The target is a UPF0033 domain-containing protein from unclassified Candidatus Rokubacteria.

Target sequence (its residues carry no prefix): MPLGTDRKIDCLGLFCPVPILRVRDAMRQMQPGQVLEMISDDPASPADMQGWAARSGHELLEIDRTGAAFRFVVRKSR

Starting antibody Fv (heavy H: and light L:, each numbered sequentially): VH: QVQLTESGPGLVAPSQSLSITCTVSGFSLTSYRVHWVRQPPGKGLEWLVVIYYNGATRYNSALKSRLSISKDNSKSQVFLKMNSLQTDDTAMYYCARLDYDDYWGQGTTLTVSS VL: DIELTQSPATLSVTPGDSVSLSCRASQSIFGFLHWYQQKSHESPRLLIKYATELVSGIPSRFSGSGSGTDFTLSINSVETEDFGMYFCQQAYKFPLTFGGGTKLEIK

Co-folded model of the target and the binder:
Amino acid sequence: MPLGTDRKIDCLGLFCPVPILRVRDAMRQMQPGQVLEMISDDPASPADMQGWAARSGHELLEIDRTGAAFRFVVRKSR
Amino acid sequence: QVQLTESGPGLVAPSQSLSITCTVSGFSLTSYRVHWVRQPPGKGLEWLVVIYYNGATRYNSALKSRLSISKDNSKSQVFLKMNSLQTDDTAMYYCARLDYDDYWGQGTTLTVSS
Amino acid sequence: DIELTQSPATLSVTPGDSVSLSCRASQSIFGFLHWYQQKSHESPRLLIKYATELVSGIPSRFSGSGSGTDFTLSINSVETEDFGMYFCQQAYKFPLTFGGGTKLEIK
């Protein structure tokens, strides 16, 4: 079990841009400093998450790959 | 201007293979994903497959064992192949760019008949 | 797979009537629903994206509403060019799926 994960959302099977939009919506309900984990298998998700994190100012801590799936760990900055 | 154009064999016998080509213009295949969708006569639309700008693919699982998709970015062409054709594969086949703005080809008819 | 159920299957109307077409999803797709028009022997034409967003160049008599599982396409004062098939499509989850369609025909 990863330590420090405050929210988990499962985006397996979801079509781009749905995973990024779910991350954005979840972040609105979180406090600064909290950590969100998201799992997706849409091929566009790694590039989308990197772009979104850069524009939003939230910190993308990890991108891990397991087969066709990607695991993202993001810290809310504000 | 964005255009997609399908070309295929028209008539094919059962058990044979289909190969249809989508030629695109007005955009790069390295920037946009392209979908294939079919429509049997008088029926609704069925999504088949998508190929992403980086070559990654996602297939409709009901047809995955019979479908393959590939592309040639430099020729602006996307290729759909389908094996083991049956009469119920008779349909109009479209390629489409289904992102923020939709663009559809005019379609190409495939008839599977003995 | 997410099933989209459109109703009614056929609407027979006179030009000038206002109509509403229904699309119901088998699970929540939030707002990830698109509406298409298809005339005989033509490719689908996108009318409404993301449930409510009118596509550039589409007449303002078309509008979309709904979220979650229940969606509506409305046509205010149908014109003769509007007759044809209408499909909803979900863009939430693989595989992408379409509704069975509603035929809008002249009475």

Every structure and binding outcome here is a computer prediction rather than a measurement.

The model suggests that H:Y100->D with L:K93->R leaves affinity for the target higher than in the starting design. In CDR-L3, L:K93 rests against the target's L14. Arginine keeps that contact and adds a hydrogen bond to the backbone of L12, plausibly thanks to its longer reach and extra donors. Neither tyrosine nor aspartate at H:100, in CDR-H3, touches the target consistently. That makes arginine the likelier contributor, though the pair doesn't prove it. This variant becomes the incumbent, the best design so far and the base for further mutations.

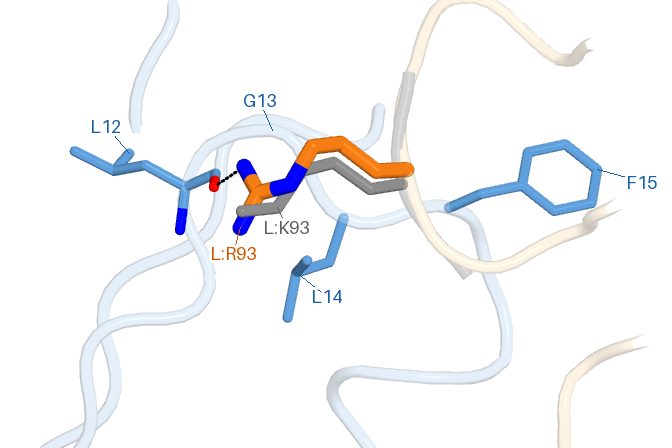
L:K93->R beside target residues L12, G13, L14 and F15, with the old side chain in gray, the new one in orange and the target in blue. These views use one predicted model apiece and draw its polar contacts as dashes; some don't hold up in repeat predictions, and the text doesn't count them.

I'd call L:Y92->Q with L:L96->H a heavy loser for predicted binding. In the incumbent's CDR-L3, L:Y92 lies against L14 and V18 and shares a backbone hydrogen bond with F15, while L:L96 presses on F15. The model can't place the variant reliably, so its contacts are unknown. Polar side chains are probably poor cover for this greasy patch, and both mutations are dropped.

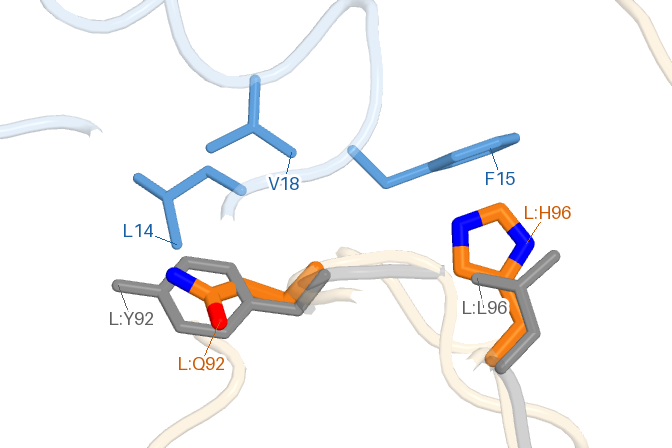
L:Y92->Q and L:L96->H, overlaid on the incumbent's pose near target residues L14, F15 and V18.

Predicted outcome of H:Y53->S with L:F32->L: a much less stable complex. H:Y53 in CDR-H2 normally meets A44, and L:F32 in CDR-L1 covers the helical residues V18 and L21. Both rings give way to smaller side chains, and no trustworthy binding geometry emerges. Lost nonpolar contact is a reasonable guess, with either site potentially responsible. The incumbent stays.

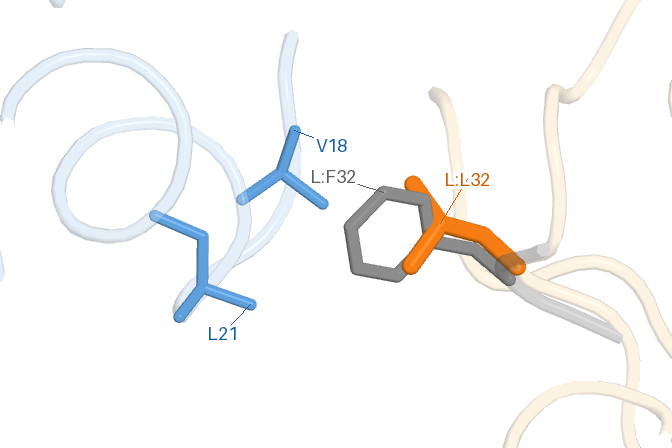
L:F32->L, overlaid on the incumbent's pose beside target residues V18 and L21.

Flag on H:R33->L with L:F94->T: a predicted affinity gain. H:R33 in CDR-H1 touches F15 and C16 and hydrogen-bonds to the C16 backbone, whereas leucine keeps only the F15 contact. At L:94, threonine retains phenylalanine's contact with F15 and its backbone hydrogen bond to G13, but lets go of L14. L:A91 also eases away from F15.

A thinner set of contacts doesn't explain the gain. Perhaps leucine suits the F15 ring better than a charged arginine, which is costly to pull out of water, but neither mutation is tested alone. Both go into the new incumbent.

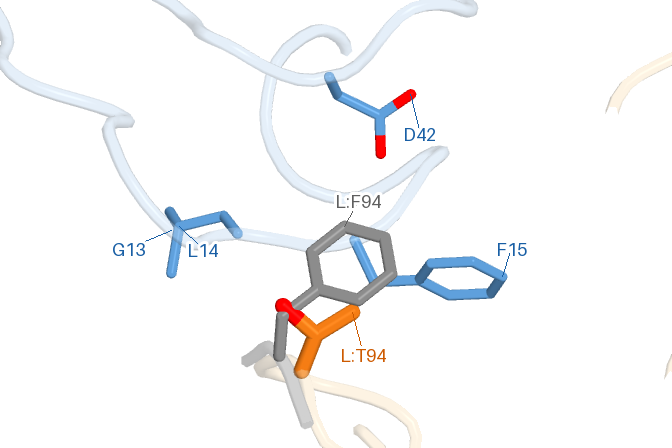
L:F94->T with target residues G13, L14, F15 and D42.

When you put H:A56->D and L:R93->K into the binder, predicted affinity falls. Lysine still reaches L14 but lacks arginine's hydrogen bond to L12, and the backbone bond between L:T94 and G13 disappears too. Aspartate at H:56 sits against P43 as alanine does, although its charge may be unwelcome near the target's D41 and D42. Neither mutation is kept.

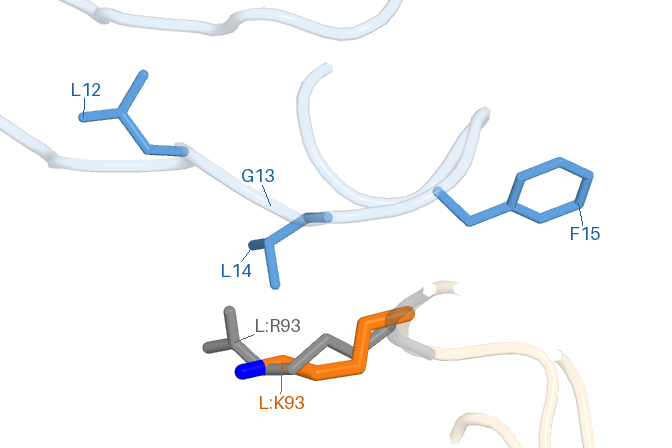
L:R93->K alongside the target loop of L12, G13, L14 and F15.

The pair H:Y52->L and H:Y53->F is worth a look, because it severely impairs modelled binding. H:Y52 does double duty in the incumbent, lying along D42, P43 and A44 while hydrogen-bonding to D42, and its neighbor H:Y53 touches A44. The variant has no dependable pose to inspect. Both replacements are hydrophobic but lack a hydroxyl, so greasiness alone may not satisfy this partly polar surface. Both tyrosines stay.

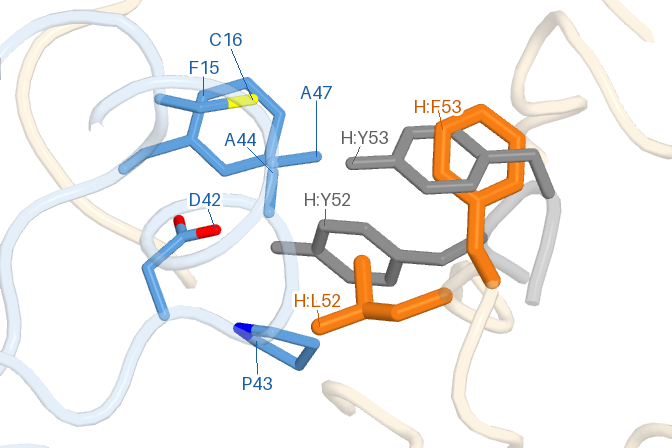
H:Y52->L and H:Y53->F, superimposed on the incumbent's pose with target residues including D42, P43, A44 and A47.

The model suggests that H:R58->W with L:L96->Y leaves affinity far lower than before. In the incumbent, H:R58 of CDR-H2 forms a salt bridge with D41 and a hydrogen bond to its backbone, while L:L96 sits against F15. Tryptophan can't supply the positive charge, and tyrosine may crowd F15. Those explanations remain inferences, since the model doesn't settle on a bound arrangement. The variant is set aside.

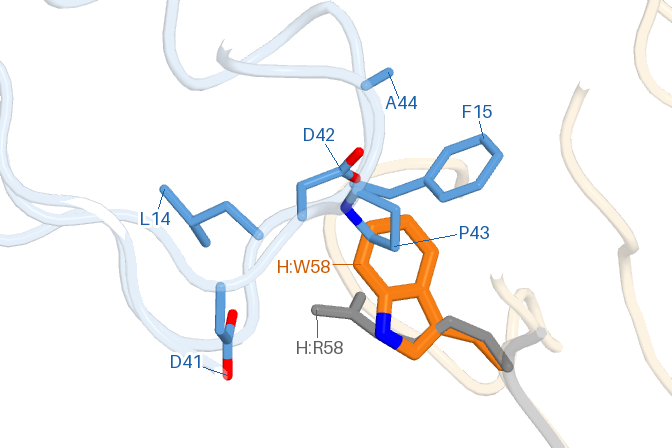
H:R58->W, placed on the incumbent's pose with target residues including D41, D42 and P43.

I'd call H:Y52->R with L:F32->H a loser for computed binding, by a wide margin. Arginine near the acidic D42 sounds attractive, but it replaces a ring that also fits against P43 and A44. Histidine offers V18 and L21 a smaller, more polar ring than phenylalanine. Either could spoil the fit, and the variant's placement is too uncertain to say which. The incumbent holds.

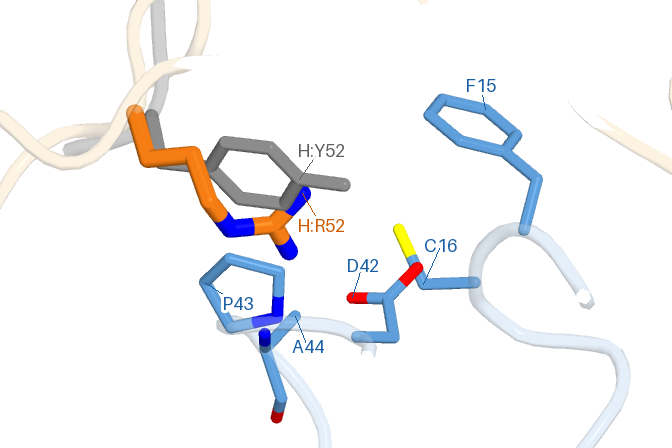
H:Y52->R, overlaid on the incumbent's pose among target residues F15, C16, D42, P43 and A44.

Outcome of H:Y52->W with L:Y92->N: the modelled complex is strongly destabilized. Tryptophan is aromatic, but it is bulkier than tyrosine and lacks its hydroxyl, so it may not reproduce the bond to D42. Asparagine, meanwhile, has little nonpolar surface to offer L14 and V18. With no reliable new contacts to read, the blame can't be divided, and both mutations are discarded.

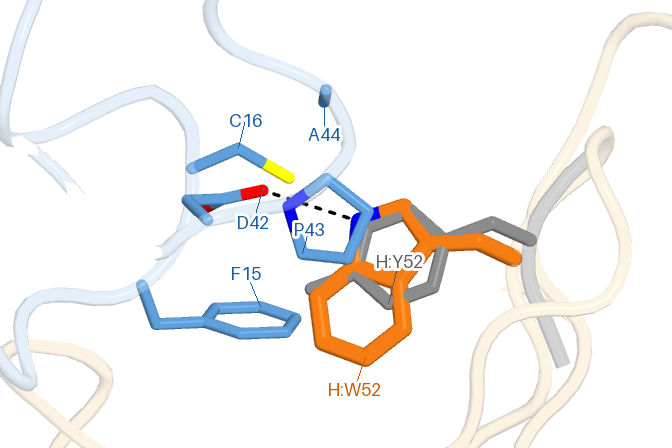
H:Y52->W with target residues F15, C16, D42, P43 and A44.

Flag on H:Y52->I with L:F32->W: a large expected affinity loss. Isoleucine's branched side chain can't hydrogen-bond to D42 or present a flat face to P43, and tryptophan may be too big for the spot beside V18 and L21. Again the model finds no convincing way to seat the binder, and the incumbent stays. These H:52 replacements all fare badly, though each comes with a second mutation.

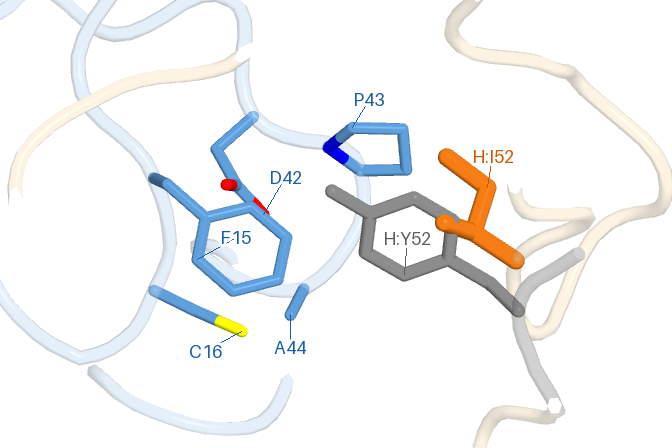
H:Y52->I, superimposed on the incumbent's pose near target residues F15, C16, D42, P43 and A44.

When you put H:A56->S and L:R93->K into the binder, computed affinity drops. Serine preserves the contact with P43. Lysine lies against G13 and L14, but once more the hydrogen bond to L12 is gone. Since lysine loses alongside both a charged and a neutral residue at H:56, that missing bond is the natural suspect, although H:56 may also prefer nonpolar alanine. The incumbent is unchanged.

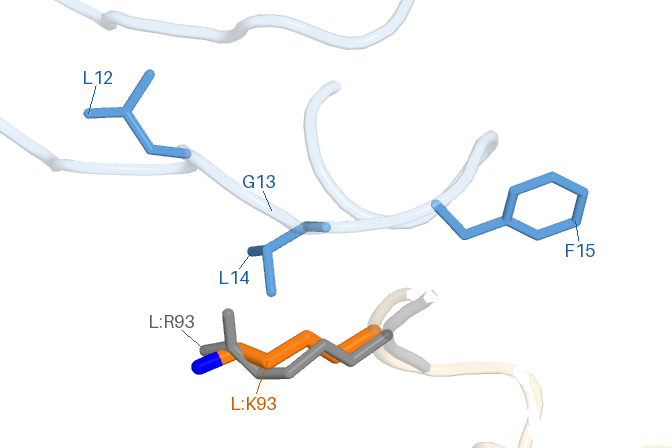
L:R93->K next to target residues L12, G13, L14 and F15.

The pair L:F30->D and L:A91->G is worth a look, because it improves predicted binding. L:F30 in CDR-L1 has no lasting contact with the target, while aspartate just grazes R22, hinting at a favorable charge attraction. At L:91, glycine brushes F15 and V18 as lightly as alanine does. These faint contacts don't establish a cause. The L:T94 backbone bond to G13 is lost as well, so it appears dispensable here. Both mutations carry forward in the new incumbent.

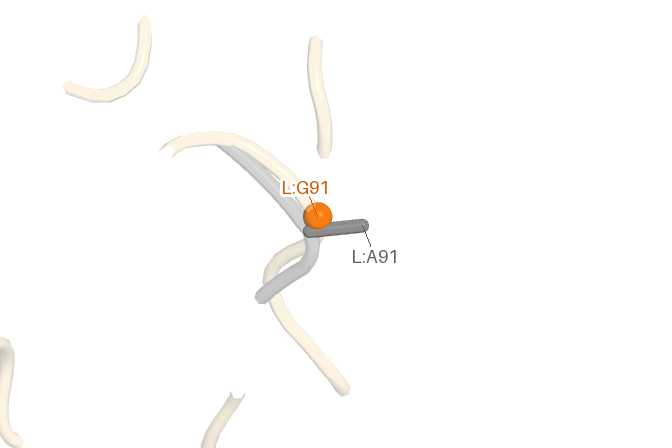
L:A91->G, with no target residue close enough to be drawn.

The model suggests that L:Y50->H with L:R93->I leaves affinity much lower than the incumbent's. L:Y50 in CDR-L2 only skims P17 and L21, and histidine makes no consistent contact. Isoleucine at L:93 still leans on L14, but its side chain can't donate a hydrogen bond to L12. This fits the earlier hints that arginine's bond matters, though the L:50 change may share in the loss. Neither is adopted.

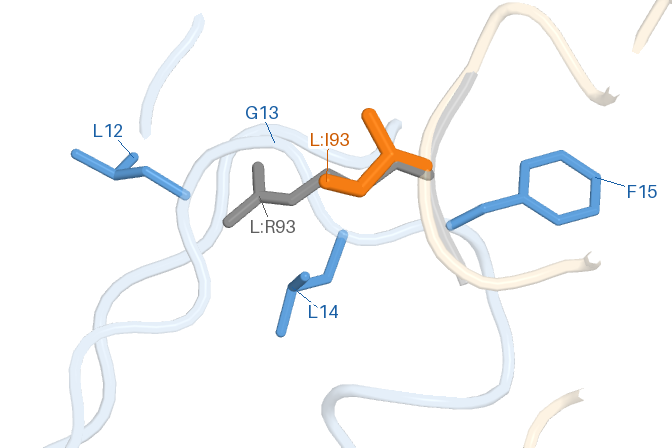
L:R93->I beside target residues L12, G13, L14 and F15.

I'd call H:G55->D with H:D101->E roughly neutral for predicted binding. These positions, in CDR-H2 and CDR-H3 respectively, don't steadily engage the target before or after mutation. That probably explains why an added charge and a longer acidic side chain make so little difference. The incumbent keeps its place.

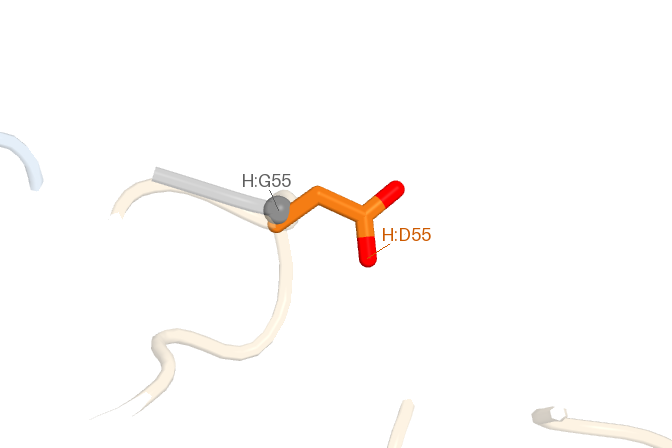
H:G55->D, with no target residue near enough to appear.

Computed outcome of H:Y53->A with L:F32->M: a less stable complex. In this incumbent, H:Y53 rests on the helical residues A44 and A47 and hydrogen-bonds to the A44 backbone. Alanine loses all of that. Flexible, nonpolar methionine keeps phenylalanine's contacts with V18 and L21, so the missing tyrosine looks the likelier cause, though it isn't isolated. Both mutations are left behind.

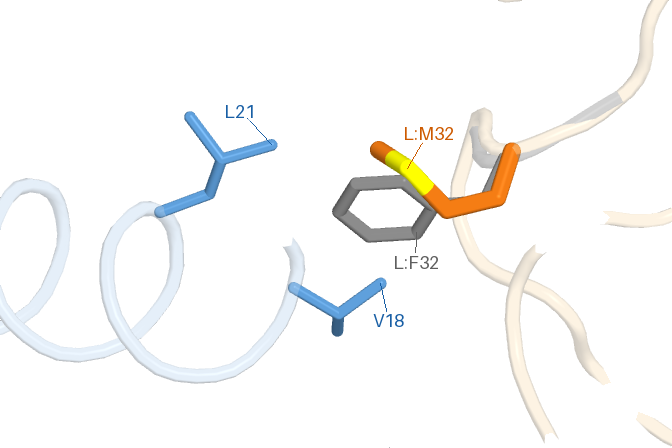
L:F32->M with target residues V18 and L21.

The best design overall combines H:R33->L, H:Y100->D, L:F30->D, L:A91->G, L:K93->R and L:F94->T. It is predicted to bind far better than the starting Fv, and the model is confident about its interface.

Final sequences: VH: QVQLTESGPGLVAPSQSLSITCTVSGFSLTSYLVHWVRQPPGKGLEWLVVIYYNGATRYNSALKSRLSISKDNSKSQVFLKMNSLQTDDTAMYYCARLDDDDYWGQGTTLTVSS VL: DIELTQSPATLSVTPGDSVSLSCRASQSIDGFLHWYQQKSHESPRLLIKYATELVSGIPSRFSGSGSGTDFTLSINSVETEDFGMYFCQQGYRTPLTFGGGTKLEIK

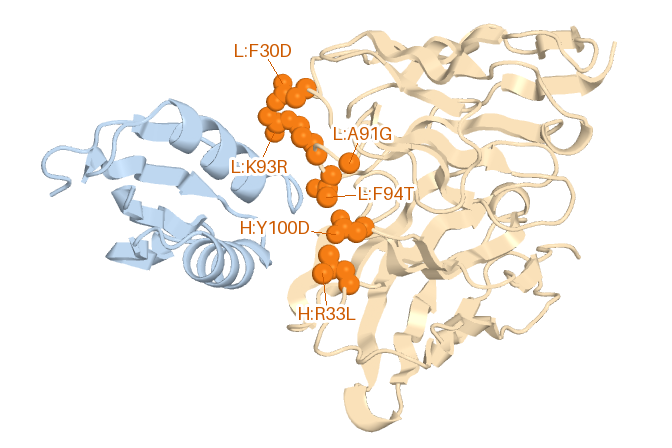
The whole final complex, with the target in pale blue, the binder in pale orange and side chains that differ from the start as orange spheres.

So what does this target want from a binder? The predictions favor largely nonpolar cover for L14, F15, V18 and L21. F15 is surrounded by the modestly sized H:L33, H:H35, L:T94 and L:L96, while the rings of L:Y92 and L:F32 cover the rest of the patch. At its edge, L:93 does best as arginine, which reaches the L12 backbone where lysine and isoleucine don't.

Along D41 to A47, the predictions favor side chains that combine close fit with hydrogen bonding: tyrosines at H:52 and H:53 and arginine at H:58, with a small alanine at H:56 against P43. They argue against replacing those residues, putting polar side chains at L:92 or L:96, or changing the ring at L:32. Because the mutations come in pairs, the preference at any single position remains an inference.